Biochemist: Which surface of the target, Escherichia coli ribosomal protein uL18, does this antibody Fv cover?

Structural biologist: A patch of loops rich in lysine and arginine, along with neighbouring helices bearing alanines and acidic residues. The structures and effects on binding discussed here are presumably reasonable guesses from a prediction model, not measurements.

Biochemist: The target sequence is: MDKKSARIRRATRARRKLQELGATRLVVHRTPRHIYAQVIAPNGSEVLVAASTVEKAIAEQLKYTGNKDAAAAVGKAVAERALEKGIKDVSFDRSGFQYHGRVQALADAAREAGLQF

The starting antibody is: VH: EVQLVQSGAEVKKPGESLKISCKGSGYTFTDYGIGWVRQMPGKGLEWMGDIVIEKDKAYYSEKFKVQVTISADKSISTAYLQWSSLKASDTAMYYCARINTIDDLYLDYWGQGTLVTVSS VL: DIVMTQTPLSLSVTPGQPASISCRSSQSLKRKYGKDRLHWYLQKPGQSPQLLIYEVSNRFEGVPDRFSGSGSGTDFTLKISRVEAEDVGVYYCMQLKQLPYTFGQGTKVEIK

Computed backbone of the complex, before any changes:
Amino acid sequence: MDKKSARIRRATRARRKLQELGATRLVVHRTPRHIYAQVIAPNGSEVLVAASTVEKAIAEQLKYTGNKDAAAAVGKAVAERALEKGIKDVSFDRSGFQYHGRVQALADAAREAGLQF
Amino acid sequence: EVQLVQSGAEVKKPGESLKISCKGSGYTFTDYGIGWVRQMPGKGLEWMGDIVIEKDKAYYSEKFKVQVTISADKSISTAYLQWSSLKASDTAMYYCARINTIDDLYLDYWGQGTLVTVSS
Amino acid sequence: DIVMTQTPLSLSVTPGQPASISCRSSQSLKRKYGKDRLHWYLQKPGQSPQLLIYEVSNRFEGVPDRFSGSGSGTDFTLKISRVEAEDVGVYYCMQLKQLPYTFGQGTKVEIK
């Protein structure tokens, strides 16, 4: 089983539990070049807000779009956008990625910007 | 296996132009940066600048900003360092190094170096 | 510019004995998000530099566990628990926290 398949299985199990609890989810995904974050509605797949390093406004502020600085920028942006829509409380869904490095930097920046999880 | 292979040694006269190369292999070239480091004879290491390959955008130390140009050709996985007019004080060893960008920033793999000698 | 100052500049070590190299930055290398961007390189005689330690304390692939790094903020240390003949060369610390990126002056390690 490759790393991508193992990650997908872990993410599927965690996602089922969060959906059963009816939580608004902050979902994170990363690739070598980019970091993505979405806030997804309870019990559904509707994206309420999103931010990523593929966005020109975010990418222009960054020398590299796949590092911890980039992850922090995405975390701040998605949190600000969520708060503008009145979304303050979320459950963090790291999509099976480990909680360190870029994923942690994103989460820390989102919390500092006011998102609660 | 990640490798950075630089062009061969150069002997030049003041005022001549020069373009040296650094070819990357064994990895996805556009996922990383390439930095250039100068080592003058008997001296330490000095960062000159780097290029973010994906963006095709170079960043320079202020000391070198008007003296050299850093560029890349994605199609052949090659970065370049070039001078329009060499000076005797440009005599040095020049290294390229890959900038790891996936977790955080550090120079992980280095080329073998290109010795540039500029003398009358 | 962040000035990186290494001490000592030269070190002569009996084989099997420990060695310690200090690196001090003129400004804090702490980051709001992430570890200090302080790295250590070794340039063996006649060779290109090679990465030893990244982000203060992480050994790069293939680096023996006799090498360790520590510190934070402005003060960093590289330790070699037992110096071997293959460890001779010049050791550099480098910061990548902010442009321009800068190296220390280097510490030459020799066997006596």

Numbering is sequential along each chain. H: and L: mark the antibody's heavy and light chains, target residues have no prefix, and the template is the best design so far. What does methionine in place of H:Asp103 do?

Structural biologist: It is expected to make little difference. This CDR-H3 aspartate's backbone hydrogen-bonds to the backbone of Lys68, whereas methionine only grazes that residue. New light-chain contacts with Ala105 and Glu112 may compensate.

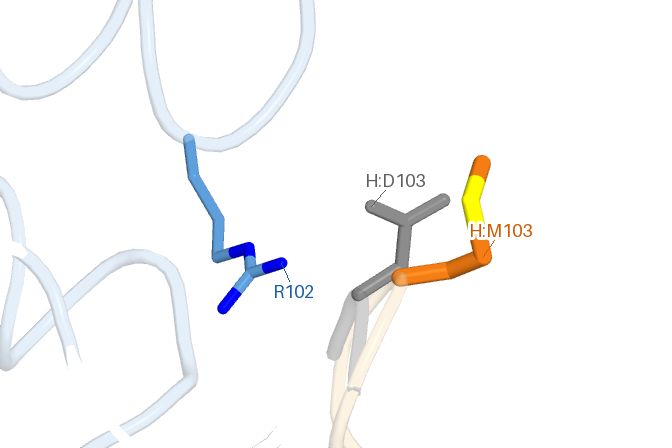
Methionine (orange) in place of H:Asp103 (gray), with the target's Arg102 in blue. Only one of the repeated predictions is pictured each time, with dashes for its possible hydrogen bonds; a bond that most other predictions lack is treated as absent in the text.

Biochemist: And glutamine in place of H:Asp103, with tyrosine in place of H:Thr30?

Structural biologist: No real change is expected. Tyrosine rests against Arg33, which threonine hardly reaches, but glutamine loses the backbone bond to Lys68, so the effects may cancel.

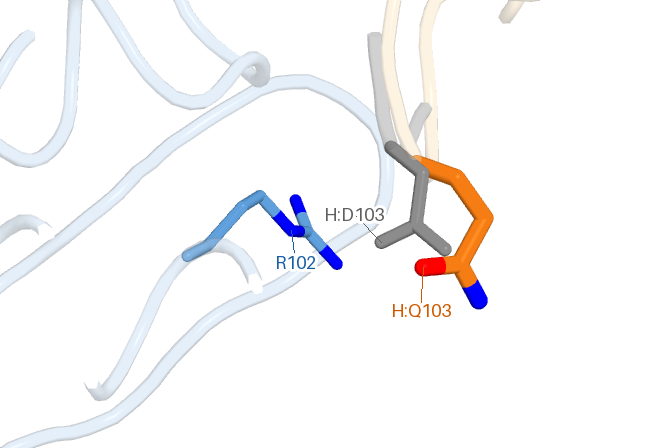
Glutamine in place of H:Asp103, with Arg102.

Biochemist: What about isoleucine in place of H:Thr30?

Structural biologist: That is expected to help slightly, and the variant becomes the template. In CDR-H1, isoleucine turns a glancing contact with Arg33 into close packing, plausibly against the arginine's hydrocarbon stem.

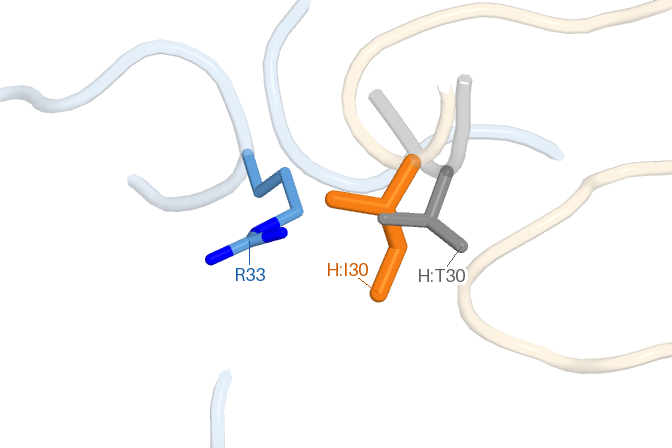
Isoleucine in place of H:Thr30, with Arg33.

Biochemist: Aspartate in place of L:Leu99?

Structural biologist: It is expected to help, and is carried forward. Leucine in CDR-L3 merely brushes Lys63, while aspartate forms a salt bridge, probably satisfying a charge that leucine cannot. H:Asp103 also gains contacts with Gly66 and Arg102.

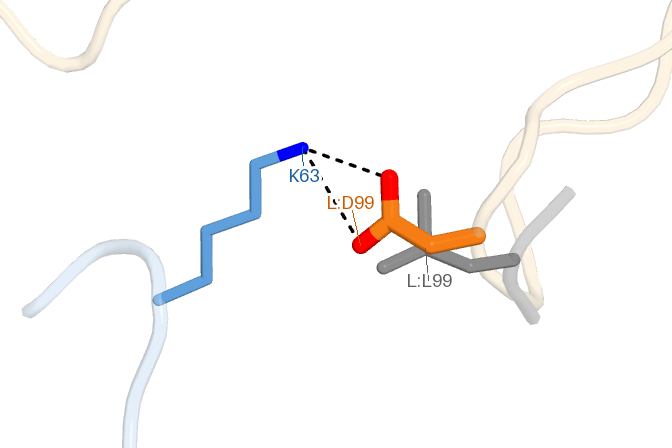
Aspartate in place of L:Leu99, with Lys63.

Biochemist: How about alanine in place of H:Gly33 and arginine in place of H:Lys55?

Structural biologist: Together they are expected to help, so both enter the template. Alanine, like glycine, just skims Tyr64, and arginine in CDR-H2 keeps lysine's hydrogen bonds to the backbone of Ala59, Leu62 and Lys63. A new hydrogen bond from L:Tyr101 to Tyr64 may contribute, but neither edit can be credited alone.

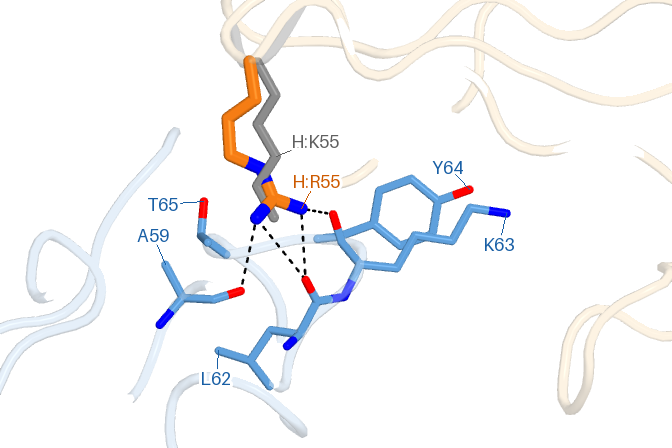
Arginine in place of H:Lys55, with Ala59, Leu62 and Lys63.

Biochemist: Tryptophan in place of H:Arg55, with histidine in place of L:Arg31?

Structural biologist: The variant should be about level with the template. Tryptophan trades the backbone bonds for contact with His34 and Thr65. Histidine in CDR-L1 replaces a salt bridge to Asp69 with a hydrogen bond and packing.

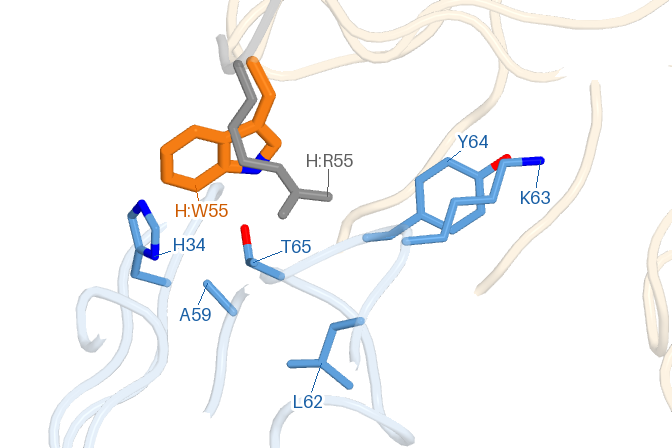
Tryptophan in place of H:Arg55, with His34, Ala59, Leu62, Lys63 and Thr65.

Biochemist: What of lysine in place of H:Arg55, plus alanine in place of L:Gly34?

Structural biologist: They are expected neither to help nor to hurt. Lysine holds the backbone of Leu62 and Lys63 but releases Ala59, while alanine makes fuller contact with Lys68 than glycine does.

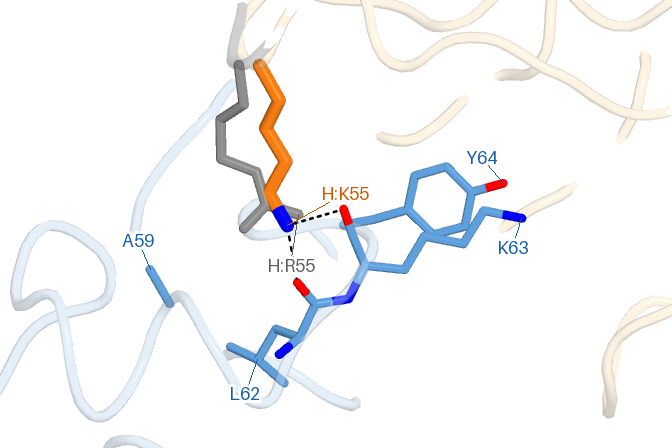
Lysine in place of H:Arg55, with Ala59, Leu62 and Lys63.

Biochemist: Asparagine in place of H:Val52 and aspartate in place of H:Tyr59?

Structural biologist: Predicted binding stays much the same. Asparagine keeps valine's contact with Tyr64 and bonds to the Lys63 backbone, while aspartate adds a salt bridge where tyrosine simply leans on Lys63. That lysine already has acidic partners, so another may add little, and the bond from L:Tyr101 to Tyr64 is lost.

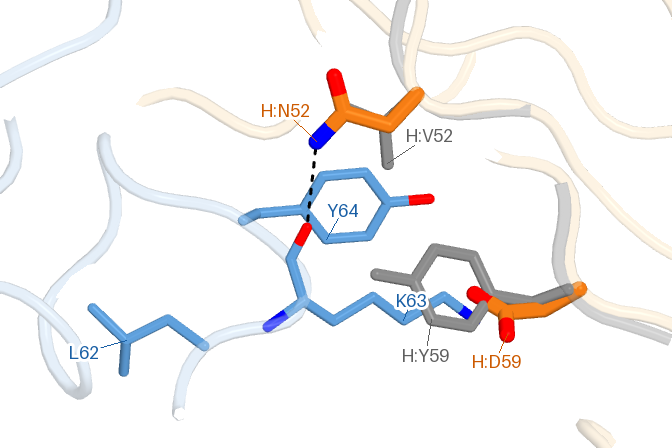
Asparagine in place of H:Val52 and aspartate in place of H:Tyr59, with Leu62, Lys63 and Tyr64.

Biochemist: And aspartate in place of H:Glu54, with valine in place of H:Ile99?

Structural biologist: This pair is expected to help a little, and joins the template. The shorter acid keeps the salt bridge to Arg33 but drops a hydrogen bond to His34. Valine, like isoleucine, scarcely meets Tyr64. The contacts don't explain the gain.

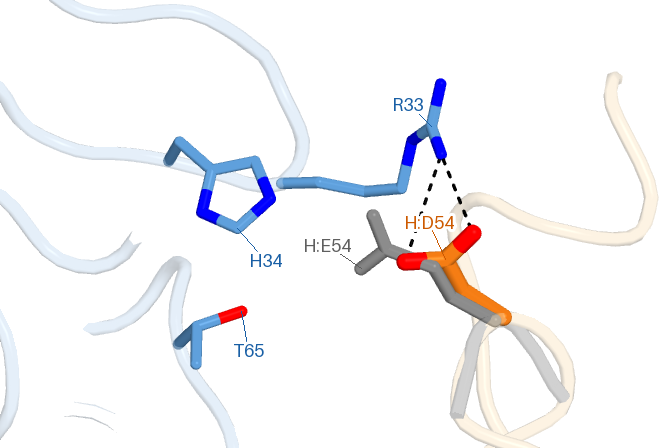
Aspartate in place of H:Glu54, with Arg33, His34 and Thr65.

Biochemist: Tryptophan in place of H:Ile30 and glutamine in place of L:Glu55?

Structural biologist: That combination is expected to hurt. Tryptophan still lies against Arg33, and glutamine, like glutamate, only grazes Lys68. However, the salt bridges from H:Asp103 to Arg102 and H:Asp104 to Lys68 disappear. This may be the cost, though either edit could be responsible.

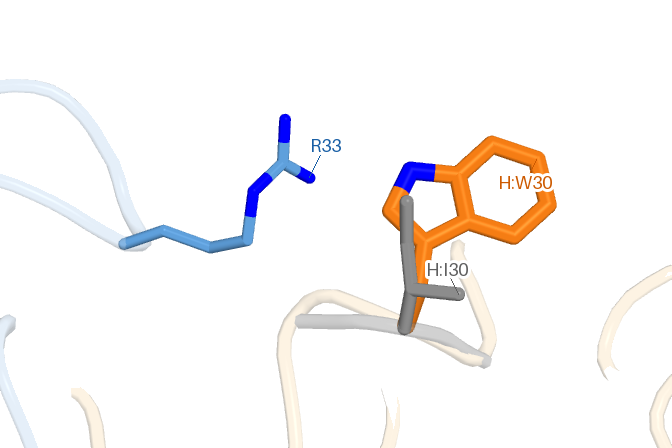
Tryptophan in place of H:Ile30, with Arg33.

Biochemist: What about methionine in place of H:Val99, with lysine in place of L:Gly34?

Structural biologist: They are expected to hurt a great deal. Both improve on faint local contacts: methionine presses against Tyr64, and lysine meets Lys68 and forms a salt bridge with Asp69. Yet H:Asp103 loses its hydrogen bonds to the backbone of Gly66, Lys68 and Arg102, suggesting that added bulk at either site displaces CDR-H3.

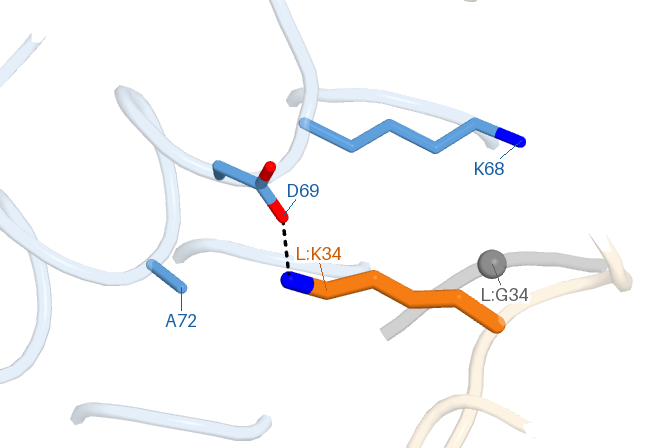
Lysine in place of L:Gly34, with Lys68, Asp69 and Ala72.

Biochemist: Aspartate in place of H:Ile30 and glutamine in place of L:Gly34?

Structural biologist: Little net effect is expected. Aspartate loosens the contact with Arg33 despite its opposite charge, and glutamine gives up glycine's faint touch on Lys68. L:Tyr33 and H:Asp103 also lose interactions, so the contacts don't account for the even result.

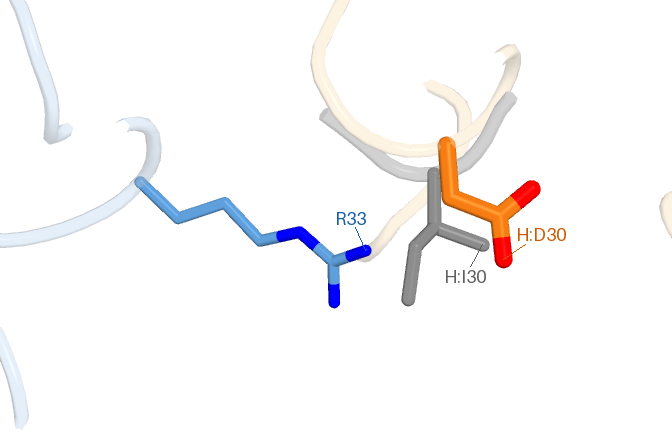
Aspartate in place of H:Ile30, with Arg33.

Biochemist: And aspartate in place of H:Ile102?

Structural biologist: The edit is expected to hurt. Aspartate retains contact with Pro32 and adds salt bridges to Arg30 and Arg102, but neighbouring H:Asp103 again loses its bonds to the target backbone. Seating this loop seems to matter more than extra charge pairs.

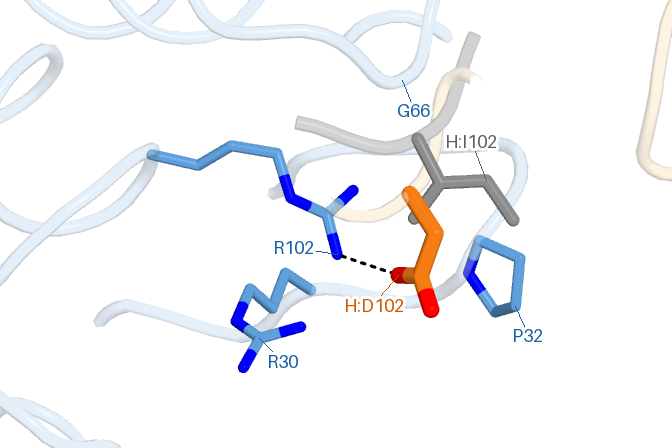
Aspartate in place of H:Ile102, with Arg30, Pro32, Gly66 and Arg102.

Biochemist: Isoleucine back in place of H:Val99?

Structural biologist: It should be roughly neutral, so valine stays. Both branched side chains sit just within reach of Tyr64, and the extra carbon appears unimportant.

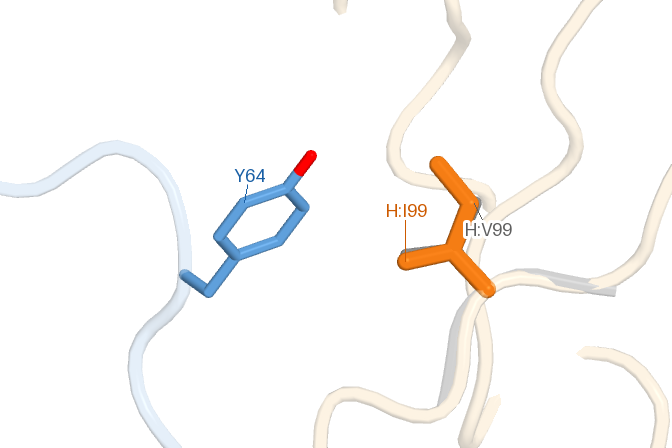
Isoleucine in place of H:Val99, with Tyr64.

Biochemist: Isoleucine in place of H:Leu107, with alanine in place of L:Gly34?

Structural biologist: No appreciable shift is expected. Neither leucine nor isoleucine steadily contacts the target here. Alanine again fits more closely against Lys68, and L:Glu55 gains a salt bridge to it, without evident benefit.

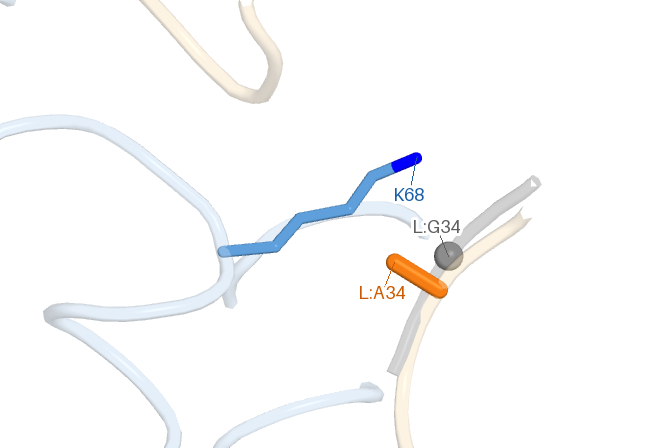
Alanine in place of L:Gly34, with Lys68.

Biochemist: How about tryptophan in place of H:Asp54 and asparagine in place of H:Asp103?

Structural biologist: The variant is expected to roughly match the template. Tryptophan exchanges the Arg33 salt bridge for broader packing across Arg33, His34 and Thr65. Asparagine gives up the Arg102 salt bridge but hydrogen-bonds to that residue and preserves the backbone bonds to Gly66 and Lys68, so the charge looks dispensable.

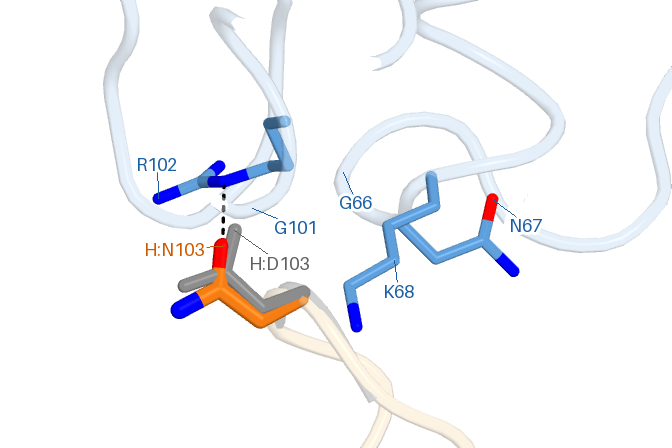
Asparagine in place of H:Asp103, with Gly66, Lys68 and Arg102.

Biochemist: Glutamate in place of H:Asp54, with lysine in place of H:Arg55?

Structural biologist: Expected binding hardly moves. Glutamate keeps the Arg33 salt bridge and regains the His34 hydrogen bond, while lysine engages the same stretch of backbone as arginine.

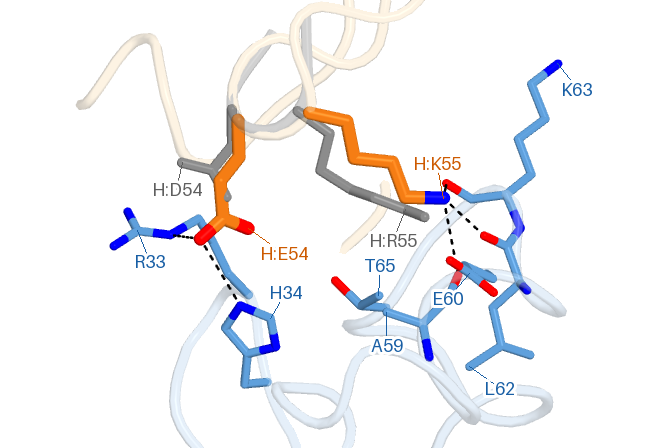
Glutamate in place of H:Asp54 and lysine in place of H:Arg55, with Arg33, His34, Ala59, Leu62 and Lys63.

Biochemist: Which design comes out best overall?

Structural biologist: The template carrying H:Ile30, H:Ala33, H:Asp54, H:Arg55, H:Val99 and L:Asp99. Together these edits are expected to help greatly relative to the start, and the interface is confidently predicted. Its sequence is: VH: EVQLVQSGAEVKKPGESLKISCKGSGYTFIDYAIGWVRQMPGKGLEWMGDIVIDRDKAYYSEKFKVQVTISADKSISTAYLQWSSLKASDTAMYYCARVNTIDDLYLDYWGQGTLVTVSS VL: DIVMTQTPLSLSVTPGQPASISCRSSQSLKRKYGKDRLHWYLQKPGQSPQLLIYEVSNRFEGVPDRFSGSGSGTDFTLKISRVEAEDVGVYYCMQLKQDPYTFGQGTKVEIK

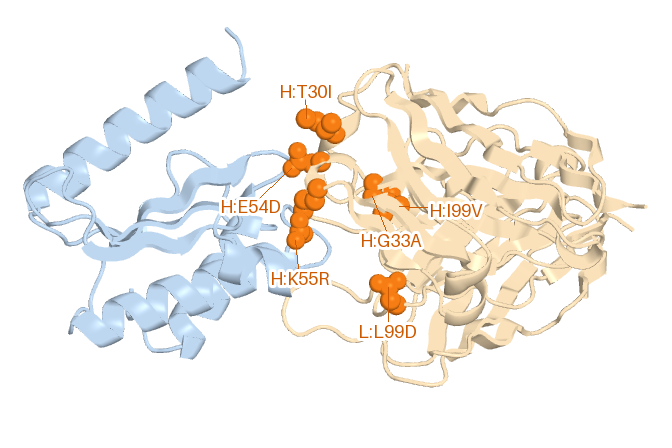
The final complex, with the target pale blue, the antibody pale orange and side chains that differ from the start as orange spheres.

Biochemist: So what does this target want from a binder?

Structural biologist: The predictions favor acids facing its basic residues: L:Asp99 and H:Asp50 at Lys63, H:Asp31 and H:Asp54 at Arg33, and H:Asp104 at Lys68. Nonpolar side chains complete that patch, with H:Ile30 at Arg33, H:Ile102 at Pro32, and H:Val52 and H:Leu105 at Tyr64. On the helices, L:Arg31 and L:Arg37 pair with Asp69, L:Lys32 pairs with Glu112, and the ring of L:Tyr33 covers the alanines.

Positions H:54 and H:55 appear tolerant of either charged or aromatic residues. In the improved design, the predictions favor preserving the fit of H:103 against the backbone of Gly66 and Lys68, even over new salt bridges. They argue against aspartate at H:102, tryptophan at H:30 combined with glutamine at L:55, and especially long side chains at H:99 and L:34 together.